# Exploring a minibinder's interface with a pentacotripeptide-repeat region

The target is the pentacotripeptide-repeat region of a PRORP domain-containing protein from Pentapetalae.

Target sequence: MLEKGPEPNLISYSCLIDGYFKSQNLENAFELYEELLNRKISPNIVCYSILTDGLCKRGLMTEASLAFHCAKDRRLVPDVIAYAILILGYCKVGNVVEGQMWYERMLRDGIVPDDVMKTTIVEPYLKRD

Starting minibinder: SFAEEPREMMMRQFRRKLREGGKEAGIRSLELQVMFFRLFAGDDPEVREVIREFEELIERLKQ

Computed backbone of the complex, before any changes:
Amino acid sequence: MLEKGPEPNLISYSCLIDGYFKSQNLENAFELYEELLNRKISPNIVCYSILTDGLCKRGLMTEASLAFHCAKDRRLVPDVIAYAILILGYCKVGNVVEGQMWYERMLRDGIVPDDVMKTTIVEPYLKRD
Amino acid sequence: SFAEEPREMMMRQFRRKLREGGKEAGIRSLELQVMFFRLFAGDDPEVREVIREFEELIERLKQ
Repeated sequence: MLEKGPEPNLISYSCLIDGYFKSQNLENAFELYEELLNRKISPNIVCYSILTDGLCKRGLMTEASLAFHCAKDRRLVPDVIAYAILILGYCKVGNVVEGQMWYERMLRDGIVPDDVMKTTIVEPYLKRD
Repeated sequence: SFAEEPREMMMRQFRRKLREGGKEAGIRSLELQVMFFRLFAGDDPEVREVIREFEELIERLKQ
């Protein structure tokens, strides 16, 4: 960690972006994300998860899935939380078929569901196996 | 190719929006998807080509 000074960093941007999503201000959230990119700050998987979660809560599932694919293109490693955001998002908008497909993709990628995913997503929406 | 799955996802969403809300809804859906895809993907040439293809589709639909 060699960067210094009072300038905004990835953590600061991610917190502000998350705050704008929670106050239902999608436009300002993405303006801050664009500013983050213009400052040459590299997003990490947590930042992408904030973006995908914000899109999912607005029902913008295709856009959330595009963000997920682009995180992998940037060589970021999705974790169980990143997958859970998409799977639950699809289930909540009524697209359980797509939620199941993403769950199976998570398994193929070697990510094991934790107890929280089993009780909050798998049991209520997906098959119990 | 990496860009093929996003292309299929965008086309599937576009066709769904056309069925549900007509031509104007389909065009708006594509415009939103292109905006986010451009923001997320950065400078990848395969992604830029997909974006160009969808921008051309949008223009044809507006004619």

All structures and binding effects described here are computed predictions; none has been measured.

## Step 1. What do L39→P and F40→L do to the binder?

On binder helix 2, L39 touches target F30 and E34, while F40 sits among target F30, Y33, L55, A67 and C70. The pair is predicted to be deleterious, and no reliable complex emerges. Proline may distort the helix.

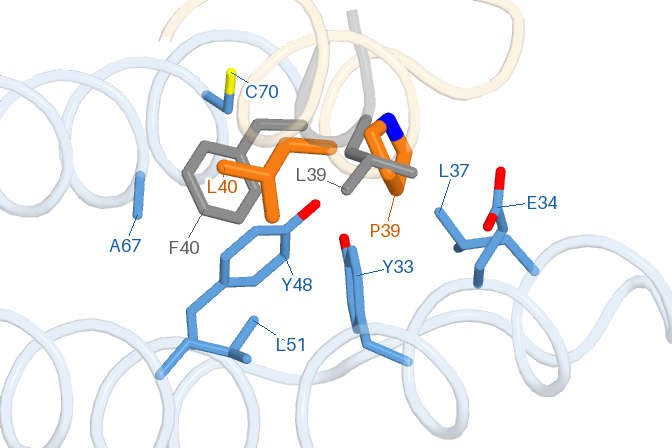
L39→P and F40→L near target Y33, E34 and C70, with old side chains gray, new ones orange and target residues blue. In every panel, a dashed line is a polar contact in that particular model; the text follows the consensus of the predictions, so the two can differ.

## Step 2. How do F2→L and F40→E fare?

F2, on binder helix 1, lies against target H69 and D73; binder F40 occupies a largely nonpolar pocket. The variant is predicted to bind worse than the start. Its placement is uncertain, but burying glutamate would probably be costly.

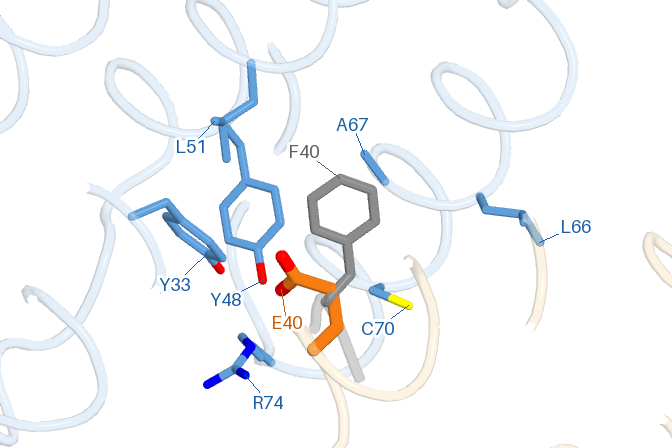
F40→E overlaid on the earlier pose, near target Y33, A67 and C70.

## Step 3. What about M9→Q and M10→V?

Both helix 1 methionines touch target L66, and binder M9 also reaches target S65 and H69. The replacements are expected to reduce affinity. No dependable pose results; polar or shorter side chains may cover target L66 less well.

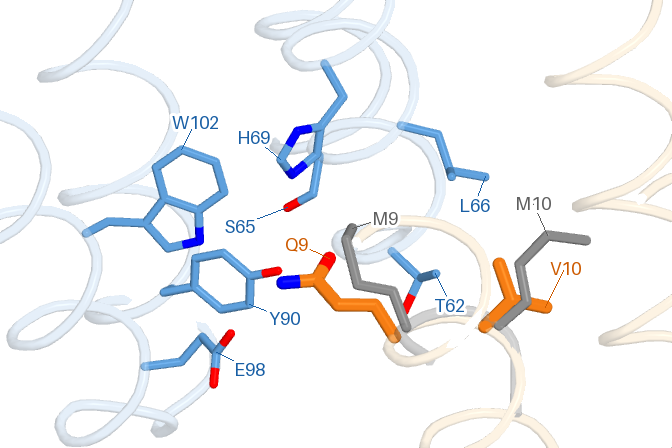
M9→Q and M10→V overlaid on the earlier pose, near target S65, L66 and H69.

## Step 4. What follows from L32→A and F37→E?

On helix 2, binder L32 meets target L60 and E63, and binder F37 meets target L66 and C70. This is a poorer predicted binder, with no clear pose. Losing two hydrophobic side chains is a plausible cause.

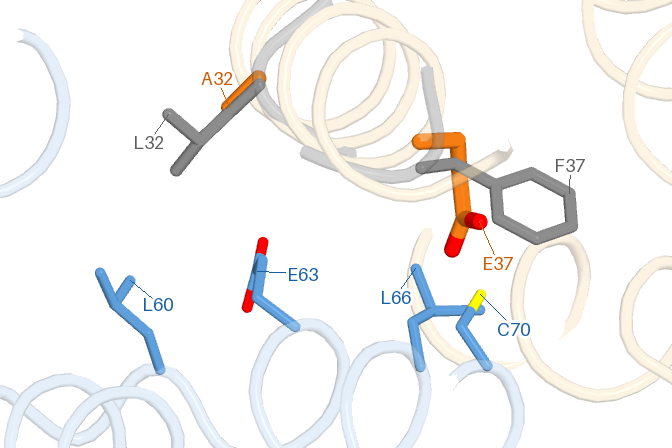
L32→A and F37→E overlaid on the earlier pose, near target L60, E63, L66 and C70.

## Step 5. How do E5→D, M10→W and F37→L combine?

Binder E5 hydrogen-bonds to target H69 and pairs with target R105; binder M10 and F37 share target L66. The combination is predicted to be deleterious, leaving the start as the current lead. Without a trustworthy pose, the cause stays open.

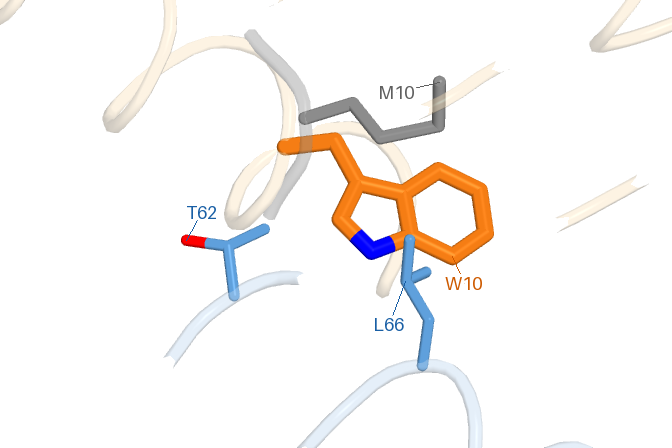
M10→W overlaid on the earlier pose, near target T62 and L66.

## Step 6. What happens with L32→R, M35→K and F36→V?

Binder L32 adjoins target L60 and E63, binder M35 has no steady partner, and binder F36 touches target F30, L55 and E63. The trio is predicted to be beneficial and becomes the current lead.

Binder R32 keeps both neighbours and adds a salt bridge to target E63, while binder K35 forms one with target E27. The smaller valine still meets target F30 and E63. Complementing these acidic residues probably helps, though no single replacement can take the credit.

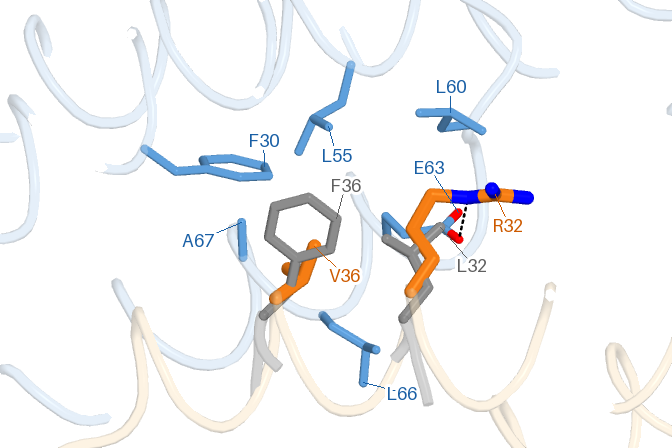
L32→R and F36→V near target F30, L60 and E63.

## Step 7. What do F37→Y, L39→S and A41→G change?

Binder F37 touches target L66 and C70, and binder L39 spans target F30, Y33 and E34. A41, in the binder's loop, only grazes the target. The variant is predicted to bind worse than the current lead. Tyrosine loses target L66, and serine keeps only target E34, through a hydrogen bond that may not repay the lost nonpolar contact.

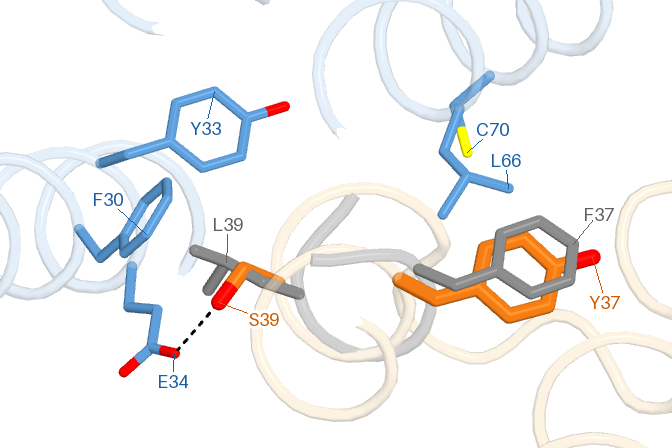
F37→Y and L39→S near target F30, Y33, E34, L66 and C70.

## Step 8. How do E5→Y and Q13→H compare?

On helix 1, binder E5 pairs with target R105, and binder Q13 touches target T62. The change is expected to reduce affinity. Tyrosine rests against target H69 and histidine hydrogen-bonds to target T62, but the salt bridge disappears, which may contribute.

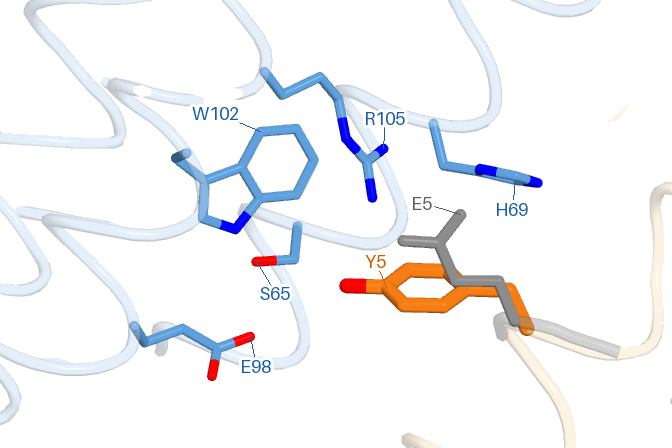
E5→Y near target H69 and R105.

## Step 9. What comes of L39→H and F40→R?

Binder L39 covers target F30, Y33 and E34; binder F40 now contacts target Y33, L51, A67 and C70. The pair is predicted to be strongly deleterious. The pose is unresolved, but polar groups probably suit this mostly nonpolar patch poorly.

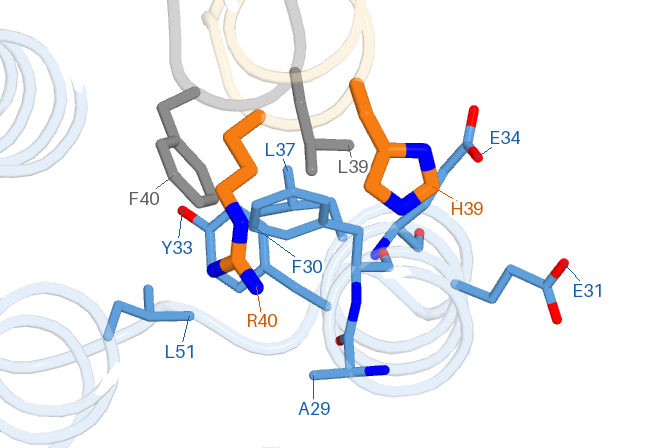
L39→H and F40→R overlaid on the earlier pose, near target F30, Y33 and L51.

## Step 10. What about two serines, R32→S and L39→S?

Binder R32 pairs with target E63, and binder L39 leans on target F30 and Y33. The result is a poorer predicted binder that cannot be placed reliably. Serine is probably too short for either role.

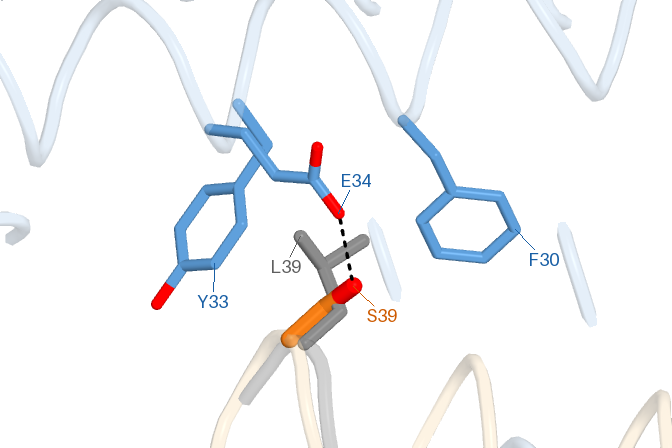
L39→S near target F30, Y33 and E34.

## Step 11. How do M9→A and L39→Q fare?

Binder M9 touches target S65, while binder L39 meets target F30, Y33 and E34. This variant is predicted to bind far worse, with no settled pose. Both replacements remove hydrophobic surface, which may explain the drop.

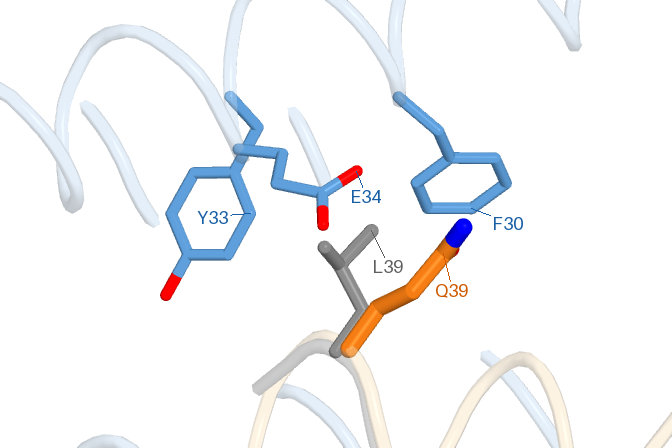
L39→Q beside target F30, Y33 and E34.

## Step 12. What if F2→L accompanies L39→S?

Binder F2 contacts target H69 and D73, and binder L39 lies against target F30, Y33 and E34. The pair is expected to reduce affinity, and its geometry is uncertain. Serine at binder position 39 has now lost in different combinations, casting suspicion on it without isolating it.

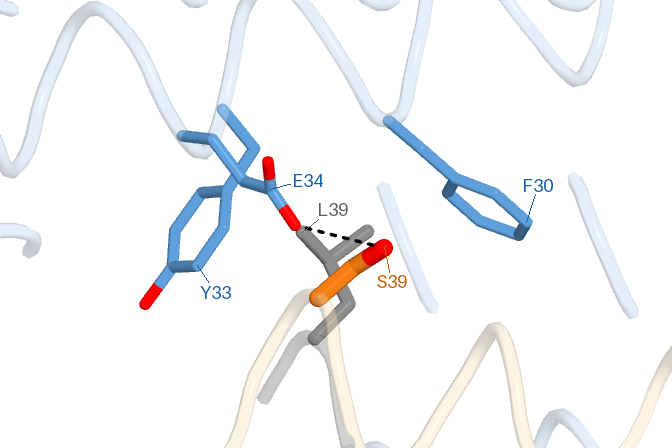
L39→S with target F30, Y33 and E34.

## Step 13. What do Q33→R and L39→Y do?

Binder Q33 touches target T62, E63 and L66; binder L39 touches target F30, Y33 and E34. The result is a much poorer predicted binder. No convincing pose is found, perhaps because the larger side chains crowd the interface.

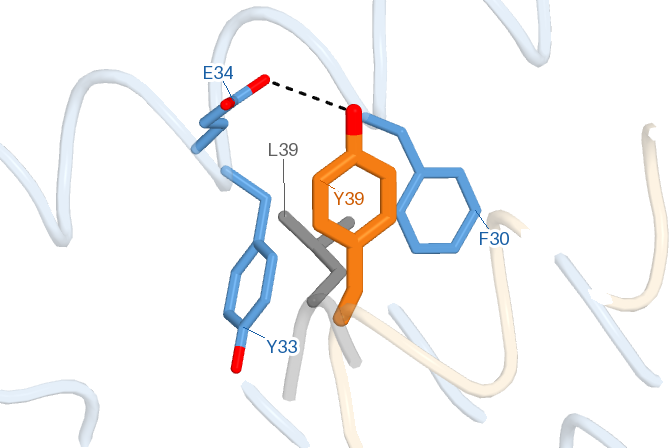
L39→Y near target F30, Y33 and E34.

## Step 14. How do Q33→F and F40→H combine?

Binder Q33 faces target T62, E63 and L66, and binder F40 fills the pocket by target A67 and C70. The replacements are predicted to be strongly deleterious. With no reliable structure, bulk at the first site and polarity at the second are only possible explanations.

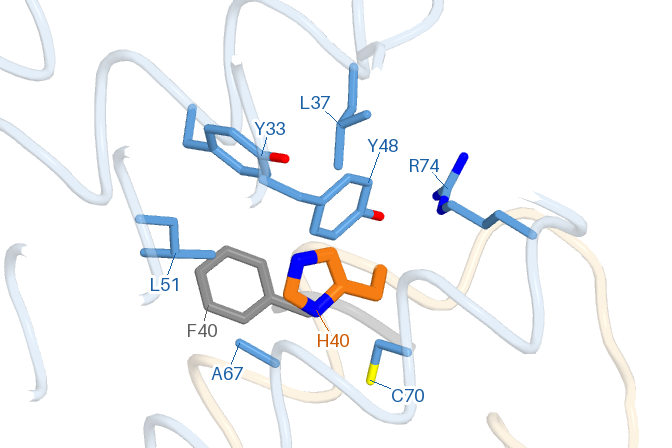
F40→H near target Y33, L51, A67 and C70.

## Step 15. What follows from Q13→D and Q33→S?

Both binder glutamines touch target T62, and Q33 also reaches target E63 and L66. The pair is expected to enhance affinity and is carried forward into the current lead.

Binder D13 hydrogen-bonds to target T62, despite the like charge of target E63 nearby. Binder S33 makes little contact, while binder V36 gains target L66. The smaller serine may let helix 2 settle more comfortably, although its effect cannot be separated from the aspartate's.

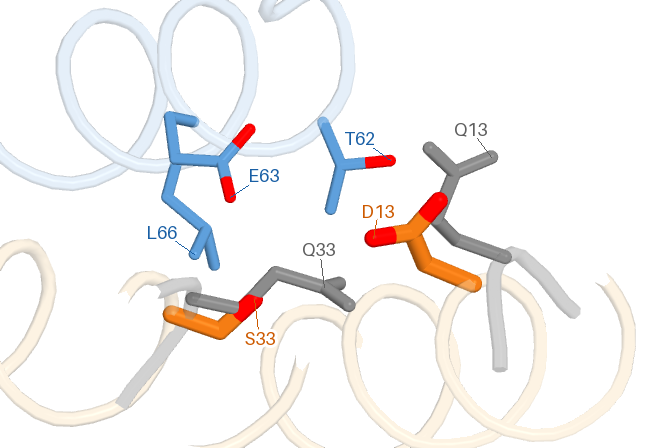
Q13→D and Q33→S near target T62, E63 and L66.

## Step 16. What happens with E5→Q and S33→E?

Binder E5 touches target H69 and pairs with target R105; binder S33 only brushes the target. The variant is predicted to bind far worse. Glutamine loses the salt bridge, the new glutamate presses against target T62, E63 and L66, and binder V36 loses target L66. Crowding and repulsion from target E63 are plausible causes.

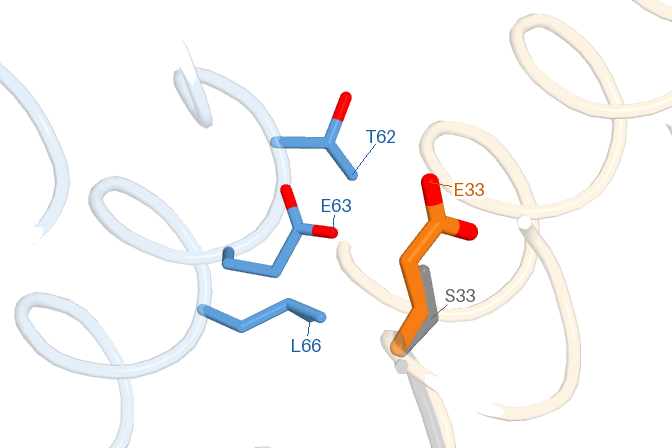
S33→E near target T62, E63 and L66.

## Step 17. What about P6→V and F40→A?

Binder P6 touches target L66 and H69. Binder F40 contacts target F30, Y33, L51, A67 and C70, and its backbone hydrogen-bonds to target Y48 and R74. The pair is predicted to be strongly beneficial and becomes the current lead.

Valine keeps target L66, and alanine keeps target A67, C70 and the backbone bond to Y48. Binder M9, K35 and V36 gain target H69, E34 and L55, respectively. Binder E5 loses its salt bridge, so that interaction appears dispensable here. A small nonpolar residue may seat helix 2 better, and removing proline may steady helix 1; either could drive the gain.

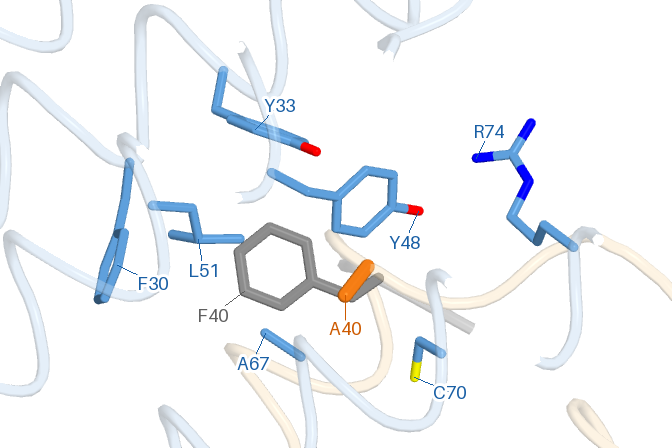
F40→A near target Y33, Y48, A67 and C70.

## Step 18. How do S33→Q, V36→F and F37→Y fare?

Binder S33 hardly meets the target, binder V36 touches target F30, L55 and E63, and binder F37 touches target L66 and C70. The trio is expected to reduce affinity sharply. Glutamine reaches target T62 and E63, phenylalanine meets target F30, Y33, L66 and A67, and tyrosine keeps the old contacts. All three are larger, so the added bulk may spoil the fit.

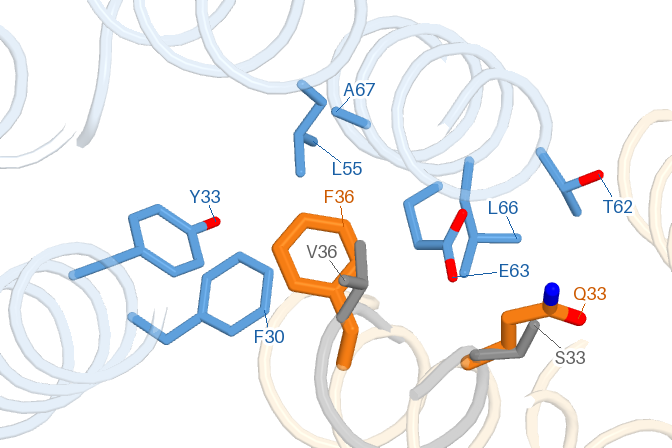
S33→Q and V36→F near target F30, T62, E63 and L66.

## Step 19. What do L39→F and G42→Y change?

Binder L39 covers target F30, Y33 and E34, while G42 in the binder's loop skims target R74. This is a far poorer predicted binder. Both new rings reach target L37 and P43, but phenylalanine leaves target F30 and E34, and binder K35 loses its bridge to E34. The new contacts apparently do not compensate.

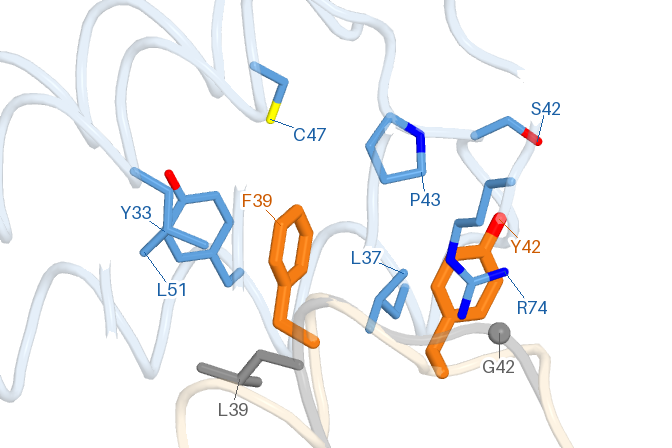
L39→F and G42→Y near target Y33, L37, P43 and R74.

## Which design comes out best?

The design from step 17 is predicted to bind far better than the start. It carries P6→V, Q13→D, L32→R, Q33→S, M35→K, F36→V and F40→A.

Final sequence: SFAEEVREMMMRDFRRKLREGGKEAGIRSLERSVKVFRLAAGDDPEVREVIREFEELIERLKQ

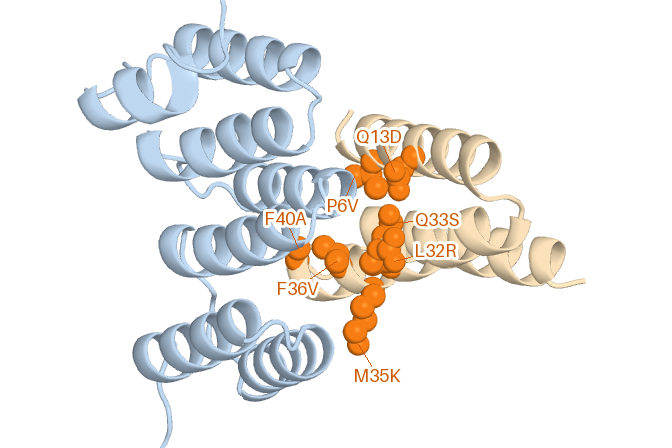
The final complex, with the target pale blue, the binder pale orange and side chains that differ from the start as orange spheres.

## What does this target want from a binder?

The predictions favor a nonpolar face of moderate bulk on helix 2: binder V36 against target F30 and L55, binder F37 against target L66 and C70, binder L39 against target F30 and Y33, and binder A40 against target A67 and C70. Alongside it, they favor positive residues at binder positions 32 and 35, pairing with target E63 and E34, and a small serine at binder position 33. On helix 1, the binder's nonpolar F2, V6 and M9 cover the area around target L66 and H69, while binder D13 hydrogen-bonds to target T62.

The predictions disfavor designs with charged or polar residues at binder position 40, larger ones at 33 and 36, or any tested substitute for binder F37 or L39. Because the replacements always come in groups, these preferences for individual positions remain inferences.